The starting design is a 120-residue nanobody modelled against an ankyrin from Coemansia, whose sequence here may be just one domain of the protein. The nanobody lies across a largely helical surface, touching it with all three binding loops (CDR1, CDR2 and CDR3) and part of its framework.

Target sequence: MEHSEYSDFLTEADIIAAPKLSNDKKRELVSQSFARTASNGDVNALERVWETCRGSQWVDIDYRDDQGSTPLICASCFGHTHIAELLLEYGASPHTPKG

Starting nanobody: QVQLVESGGGLVQPGGSLRLSCAASGFISIAVLMSWVRQAPGEGFEWVSSILITGEVYDGDSAKGRFTTSRDDAKNTLYLQMSNLQPEDTGVYYCATGIFGPLGIRAGSWGQGTQVTVSS

Predicted complex (target, then binder):
């Protein structure tokens, strides 16, 4: 079994849980997950993702979902006021129109 | 915290089929993918498949042509439809999340597993 060798749990777990994805695909997935935390109102998850990834490498703060909404648009529409404030602090554009 | 509970395992004869389920609860929104992983008795872990938050599925060698991975977002449930099972497919099947890490995506939560036994 080509990938059944298991000498380091975290290393083997990374192989098991993450197919070989390009960095662009990884950025897309991380940005989409970040946007979902904003839509769900999950402040703790939002902060954890932002602190872990620090926006600059993995998270597009103005990522547009398949409806054209950014995280700030979603948080505002669902009334997640604290999340909207955090997103603005993180540098989200307040003038991004829904597409 | 994401909590994962697998079910649907059991004893089947060779050539049989099973549908495994993985019910997810908690803060699933930080997961960017979910995976099926299996472990045969006395062996290491083997990656079976992954489904991305986008819905795109990646299959390992053991899954190609026989297993289908899907997700029901309304139920937060991951499925593995297995067909044409053989004794070599015997093992404990786990679901796991892929989550954020400083170097990208890493393994997050694991379920407790469900036993699949293929024997005549």

Residues are numbered sequentially along each chain, without an antibody numbering scheme. Framework residues Val37, Phe45 and Trp47 gather around target Ile16, while the nanobody's Leu33, Trp47, Ser50 and Tyr58 meet target Pro19. CDR1 and CDR2 rest on the target helix carrying Lys25 and Leu29, and CDR3 reaches target Asp14, Val30 and Cys53. Every structure and outcome here is a prediction, with no binding experiment behind it.

Each variant is made from the current lead, the best design so far, and compared with it. Mutations always refer to the nanobody.

## Variant 1: Ser50Arg, Leu52Asp, Phe100Glu

Charges replace Ser50, which touches target Pro19, Leu52, which rests on target Leu29, and Phe100, which meets target Val30 and Cys53. The modelled interface deteriorates sharply. No reliable pose emerges, probably because these nonpolar surfaces cannot repay the cost of stripping water from charged groups.

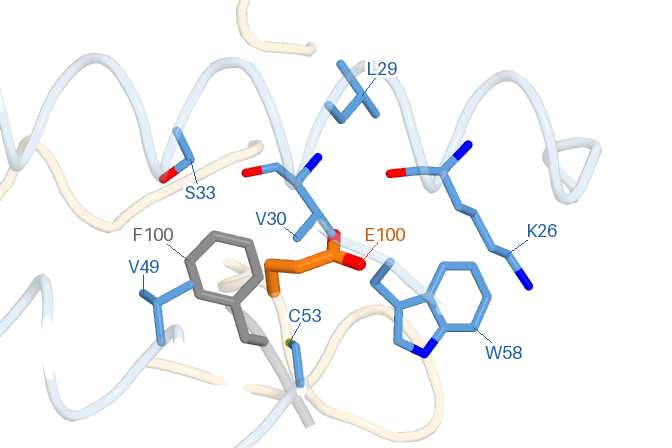
Phe100Glu overlaid on the earlier pose near target Val30 and Cys53, with the old side chain gray, the new one orange and target residues blue. These views use one predicted model apiece and draw its polar contacts as dashes; a bond that most other predictions lack is treated as absent in the text.

## Variant 2: Ser29Val, Ile30Pro

Ser29 has a backbone hydrogen bond with target Ser33, and Ile30 leans on target Ala45, Arg48 and Val49. The variant ranks lower. Its placement is uncertain, though proline's constrained backbone may distort CDR1.

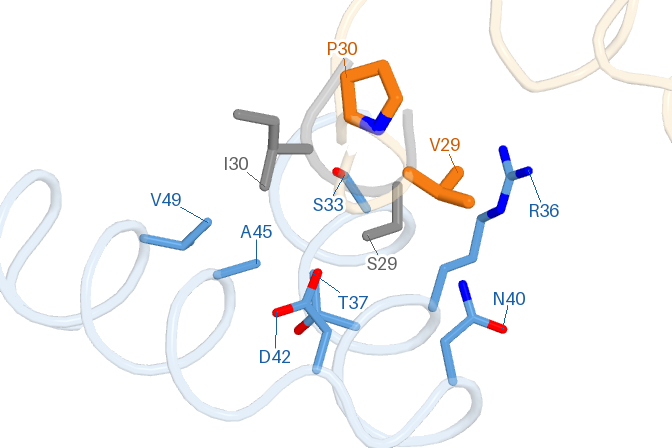
Ser29Val and Ile30Pro overlaid on the earlier pose, near target Ser33, Ala45 and Val49.

## Variant 3: Leu52Trp, Ile53Arg

Leu52 covers target Leu29, while Ile53 lies along target Gln32, Ser33 and Arg36. Enlarging both is expected to reduce affinity greatly. There is no dependable pose, but tryptophan could crowd the helix and the new arginine could repel target Arg36.

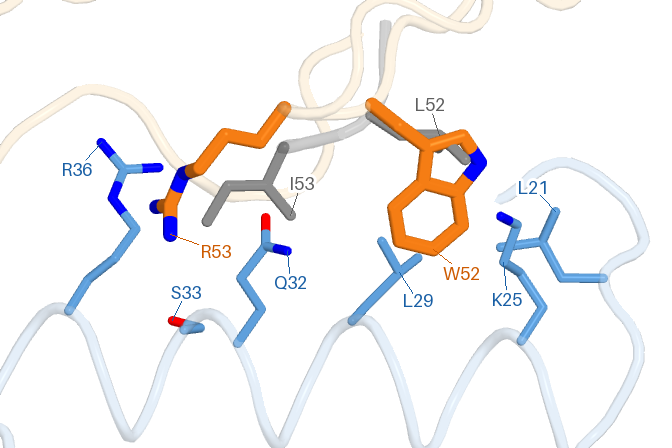
Leu52Trp and Ile53Arg superimposed on the earlier pose, beside target Leu29, Gln32 and Arg36.

## Variant 4: Leu33Glu, Ser50Thr

Both original residues contact target Pro19. This variant ranks far lower and finds no convincing placement. A charge beside the nonpolar proline ring is a plausible cause, although threonine's extra methyl group may contribute.

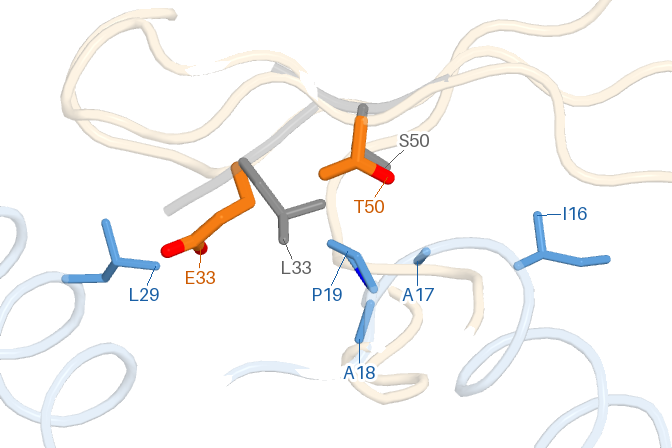
Leu33Glu and Ser50Thr overlaid on the earlier pose around target Ala18 and Pro19.

## Variant 5: Leu33Ala, Leu52Tyr

Leu33, against target Pro19, shrinks, while Leu52, against target Leu29, grows. The modelled interface deteriorates severely. With the pose unresolved, one guess is that alanine leaves a gap while tyrosine lacks room.

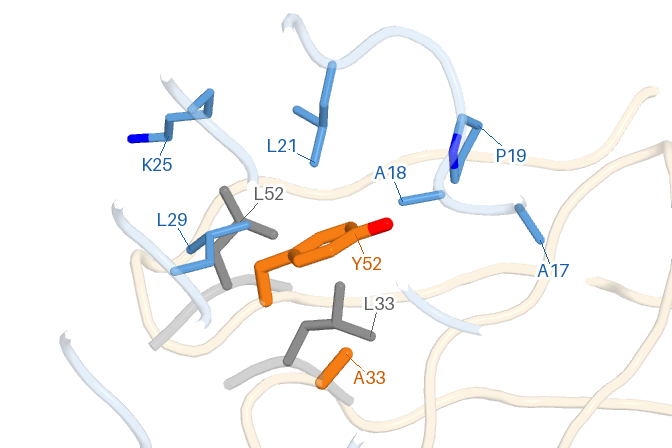
Leu33Ala and Leu52Tyr with target Pro19, Leu21 and Leu29.

## Variant 6: Ala31Leu, Ile53Val

Ala31 only grazes target Ser33, whereas Ile53 rests against target Gln32, Ser33 and Arg36. The pair is expected to reduce affinity, so the starting design remains the current lead. No trustworthy contacts explain the result, though valine may cover less of the helix.

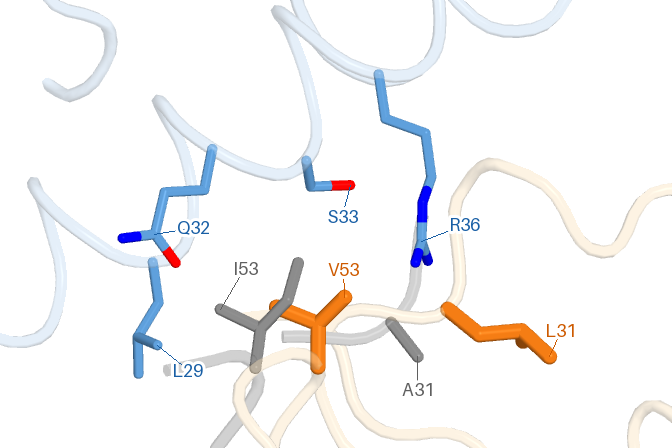
Ala31Leu and Ile53Val beside target Gln32, Ser33 and Arg36.

## Variant 7: Val32Leu, Leu33Tyr

Val32 touches target Leu29, and Leu33 touches target Pro19. With both enlarged, the modelled interface improves, and this variant becomes the current lead.

Leu32 now reaches target Val30 as well as Leu29, and Tyr33 spans target Ala18 and Pro19. The pose shifts, letting framework Trp110 touch target Ala17 and hydrogen-bond to target Asp14. A few contacts disappear, including Ser29's bond to target Ser33. Broader nonpolar coverage probably outweighs those losses, but neither mutation can be credited alone.

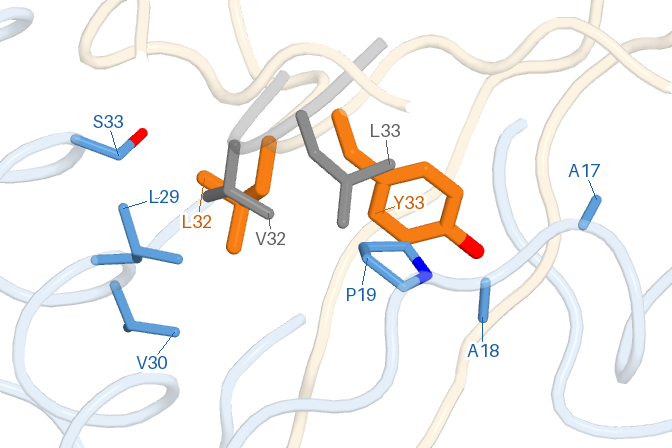
Val32Leu and Leu33Tyr with target Ala18, Pro19, Leu29 and Val30.

## Variant 8: Thr54Asp, Leu103Ser

Thr54 brushes target Leu29 and Gln32, and Leu103 has no consistent partner. The variant ranks higher, and both mutations are carried forward.

Asp54 forms a salt bridge with target Lys25, despite the nearby negative charge of target Glu28. Ser103 makes hydrogen bonds, including a backbone one, with target Asp8. Elsewhere in CDR3, Pro102 and Ala107 gain backbone hydrogen bonds to target Trp58 and Asp8, respectively. The gain could come from the charge pair, a better-seated loop or both.

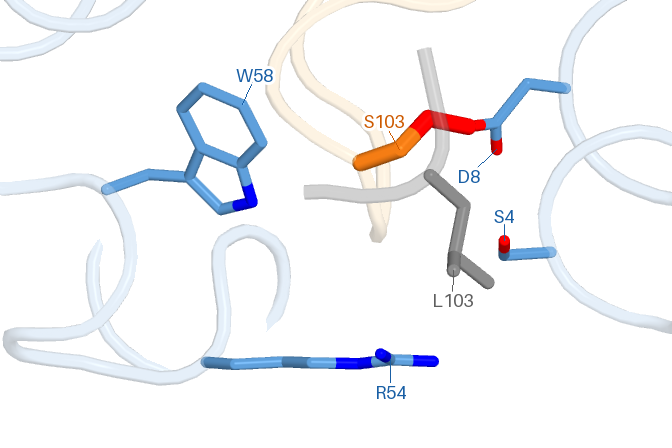
Leu103Ser with target Ser4, Asp8, Arg54 and Trp58.

## Variant 9: Ser35His, Tyr58Phe, Gly104Ser

Ser35 hydrogen-bonds to the backbone of target Ala17, Tyr58 contacts target Leu21, and Gly104 skims target Val30, Cys53 and Trp58. Together the mutations are expected to reduce affinity substantially. No clear pose remains, perhaps because histidine is too bulky for serine's site or CDR3 needs glycine's backbone freedom.

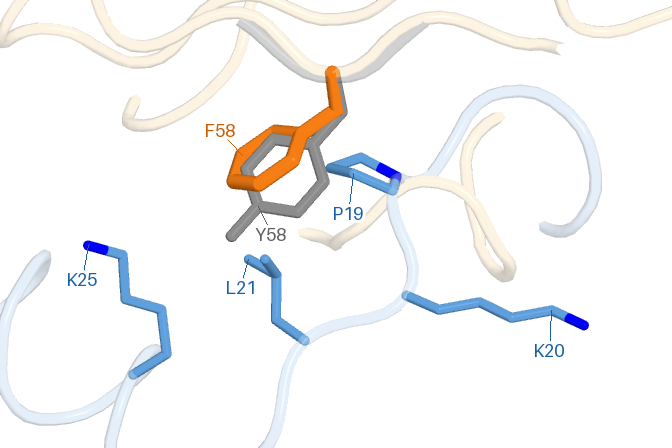
Tyr58Phe superimposed on the earlier pose near target Pro19, Leu21 and Lys25.

## Variant 10: Ser35Phe, Phe100Ile

Ser35 bonds to target Ala17, and Phe100 in the current lead lies against target Val49, Thr52 and Cys53. The result ranks far lower.

Ile100 keeps the same partners, while Phe35 touches target Ala17 without the hydrogen bond. The nanobody shifts, separating Phe45 from target Ile16 and Ser50 from target Pro19. A large ring at position 35 may be disrupting a close fit.

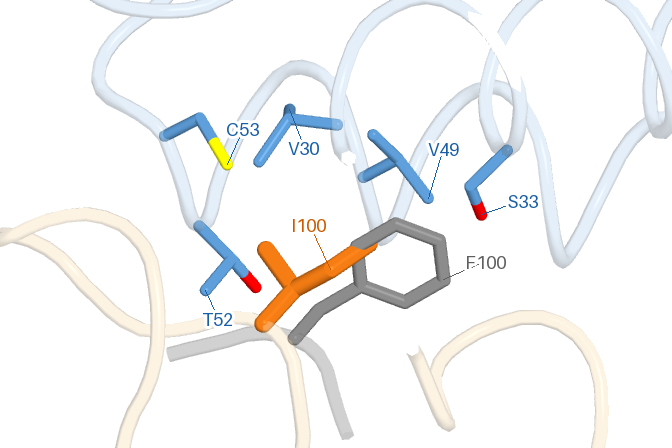
Phe100Ile beside target Val49, Thr52 and Cys53.

## Variant 11: Ser103Glu, Ala107Gly

Both original residues hydrogen-bond to target Asp8, and Ala107 also contacts target Phe9 and Asp14. The modelled interface deteriorates markedly. In a shifted pose, Glu103 has no lasting contact and Gly107 merely brushes target Tyr6. Glutamate may be repelled by target Asp8, while glycine may loosen the loop.

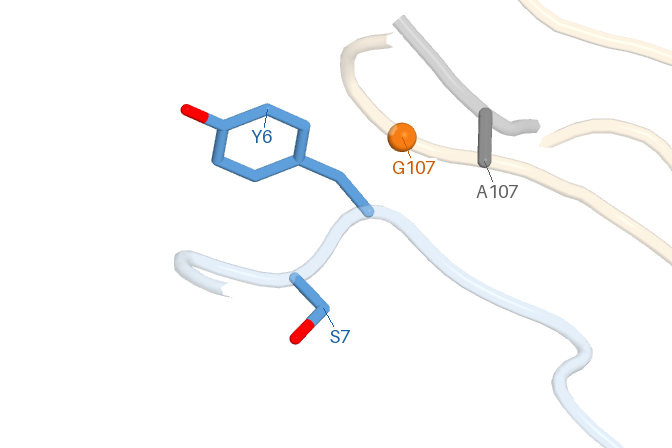
Ala107Gly near target Tyr6 and Ser7, with the old binder overlaid on the new pose.

## Variant 12: Ser103Asn, Gly104Leu

Ser103 bonds to target Asp8, while Gly104 lightly touches target Val30, Cys53 and Trp58. This variant ranks much lower. Neither replacement holds a steady contact, and the pose moves, costing Tyr33 its contact with target Pro19 and Ser35 its bond to target Ala17. This stretch of CDR3 may need small residues.

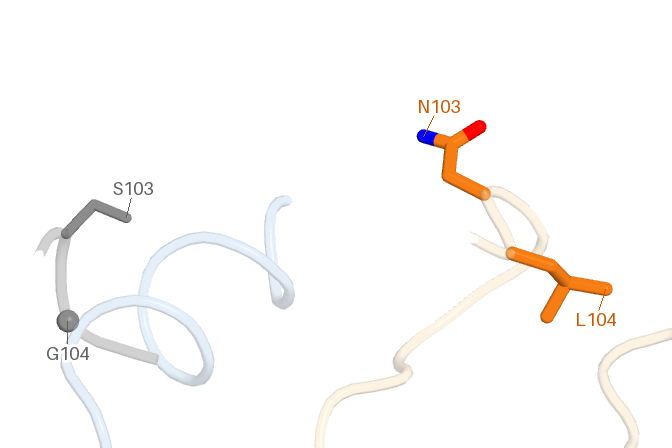
Ser103Asn and Gly104Leu with the old binder overlaid on the new pose and no target residue close enough to draw.

## Variant 13: Asp54Lys, Arg106His

Asp54 pairs with target Lys25 near target Glu28, and Arg106 rests on target Asp8. The changes are expected to reduce affinity.

In an altered pose, Lys54 touches target Gln32 and forms a salt bridge with target Asp66, while His106 only grazes target Leu10 and Asp14. Pro102 loses its bond to target Trp58. The new charge pair apparently fails to make up for the lost contacts.

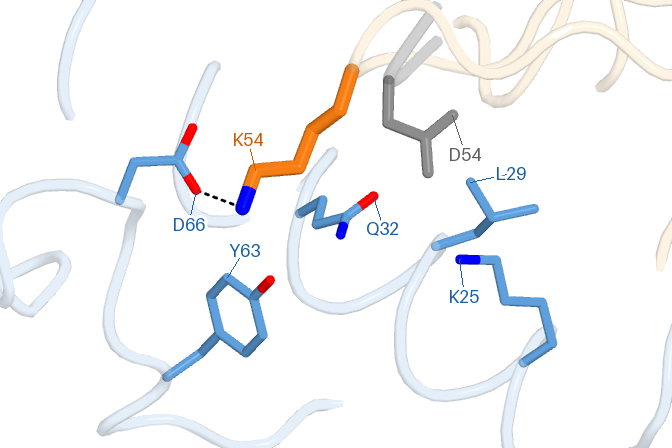
Asp54Lys with target Lys25, Gln32 and Asp66.

## Variant 14: Phe100Leu, Ser103Asp

Phe100 covers target Val49, Thr52 and Cys53, and Ser103 bonds to target Asp8. The variant ranks lower. Leu100 meets target Val30, Val49 and Cys53, while Asp103 trades serine's bonds for a salt bridge with target Arg54. Losing the aromatic ring or the small, neutral serine may cost more than that bridge provides.

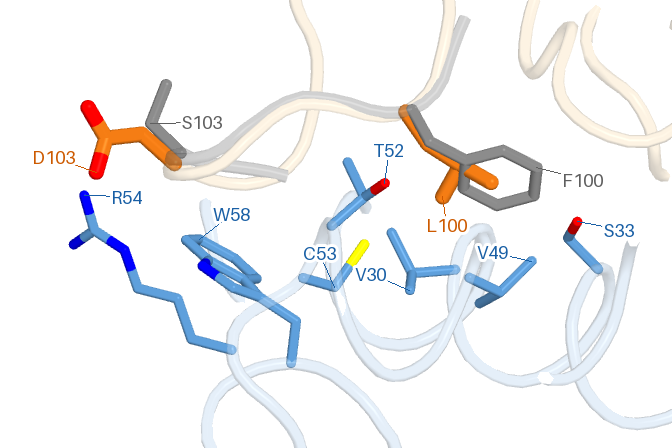
Phe100Leu and Ser103Asp near target Val30, Val49, Cys53 and Arg54.

## Variant 15: Ile30Gly, Phe100Tyr, Ala107Pro

In the current lead, Ile30 has no stable contact and Phe100 sits on target Val49, Thr52 and Cys53. Ala107 touches target Phe9 and Asp14 and bonds to the backbone of target Asp8. The combination is expected to enhance affinity and becomes the current lead.

Gly30 skims target Ser33, Tyr100 retains phenylalanine's partners, and Pro107 settles against target Leu10 and Asp14. Positions 103, 106 and 107 all let go of target Asp8, so those contacts appear dispensable. Proline may stiffen CDR3 while tyrosine preserves the aromatic fit, though the contributions cannot be separated.

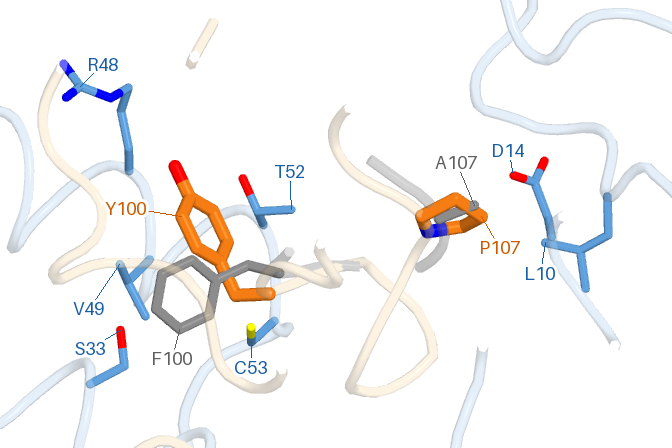
Phe100Tyr and Ala107Pro with target Leu10, Asp14, Val49, Thr52 and Cys53.

## Variant 16: Gly30Arg, Leu52Phe, Asp54Glu

Gly30 lightly contacts target Ser33, Leu52 rests on target Leu29, and Asp54 pairs with target Lys25. The modelled interface deteriorates greatly, leaving no reliable pose. Crowding at position 52 would fit the earlier aromatic replacements, but either accompanying mutation could also be responsible.

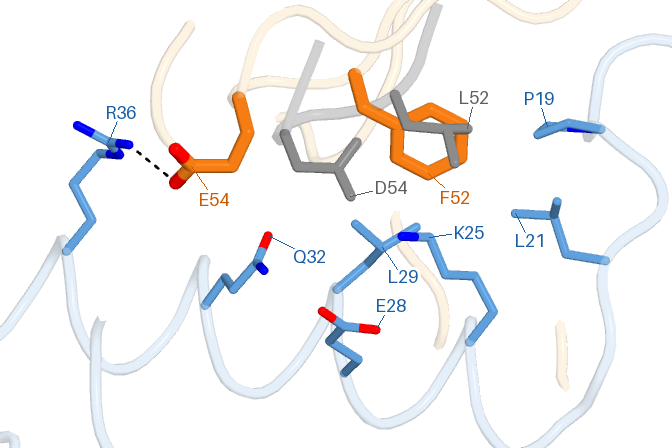
Leu52Phe and Asp54Glu near target Lys25, Glu28 and Leu29.

## What the target wants from a binder

Variant 15 is the best design overall, ranking far higher than the start with a confidently predicted interface. It carries Ile30Gly, Val32Leu, Leu33Tyr, Thr54Asp, Phe100Tyr, Leu103Ser and Ala107Pro.

Final nanobody: QVQLVESGGGLVQPGGSLRLSCAASGFISGALYMSWVRQAPGEGFEWVSSILIDGEVYDGDSAKGRFTTSRDDAKNTLYLQMSNLQPEDTGVYYCATGIYGPSGIRPGSWGQGTQVTVSS

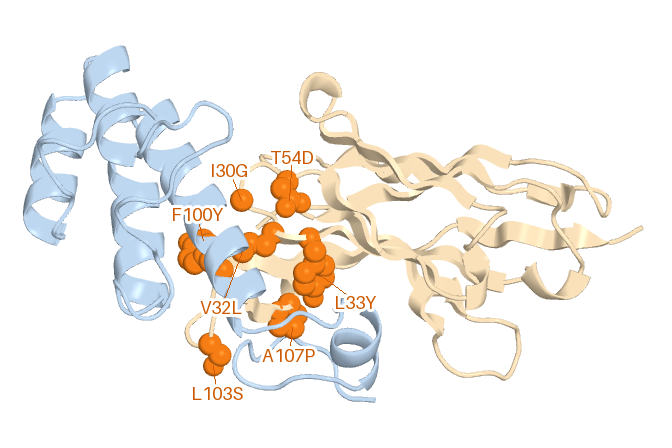
The final complex, with the target pale blue, the nanobody pale orange and side chains that differ from the start as orange spheres.

Because mutations always came in groups, preferences at single positions are inferences. The predictions favor a broad, mostly nonpolar interface. Framework Val37, Phe45, Trp47 and Trp110 cover target Ala13, Ile16 and Ala17, and Tyr33 extends that coverage to target Ala18 and Pro19. The aliphatic Leu32, Leu52 and Ile53 surround target Leu29. In CDR3, the favored choices are an aromatic ring at 100, facing target Val49, Thr52 and Cys53, small residues at 103 and 104, and proline at 107.

The favored polar contacts are Ser35's hydrogen bond to the backbone of target Ala17 and the salt bridges from Asp54 and Glu56 to target Lys25. The predictions argue against charges at nanobody positions 33, 50, 52 and 100, aromatic rings at 35 or 52, and new salt bridges gained at the expense of the surrounding fit.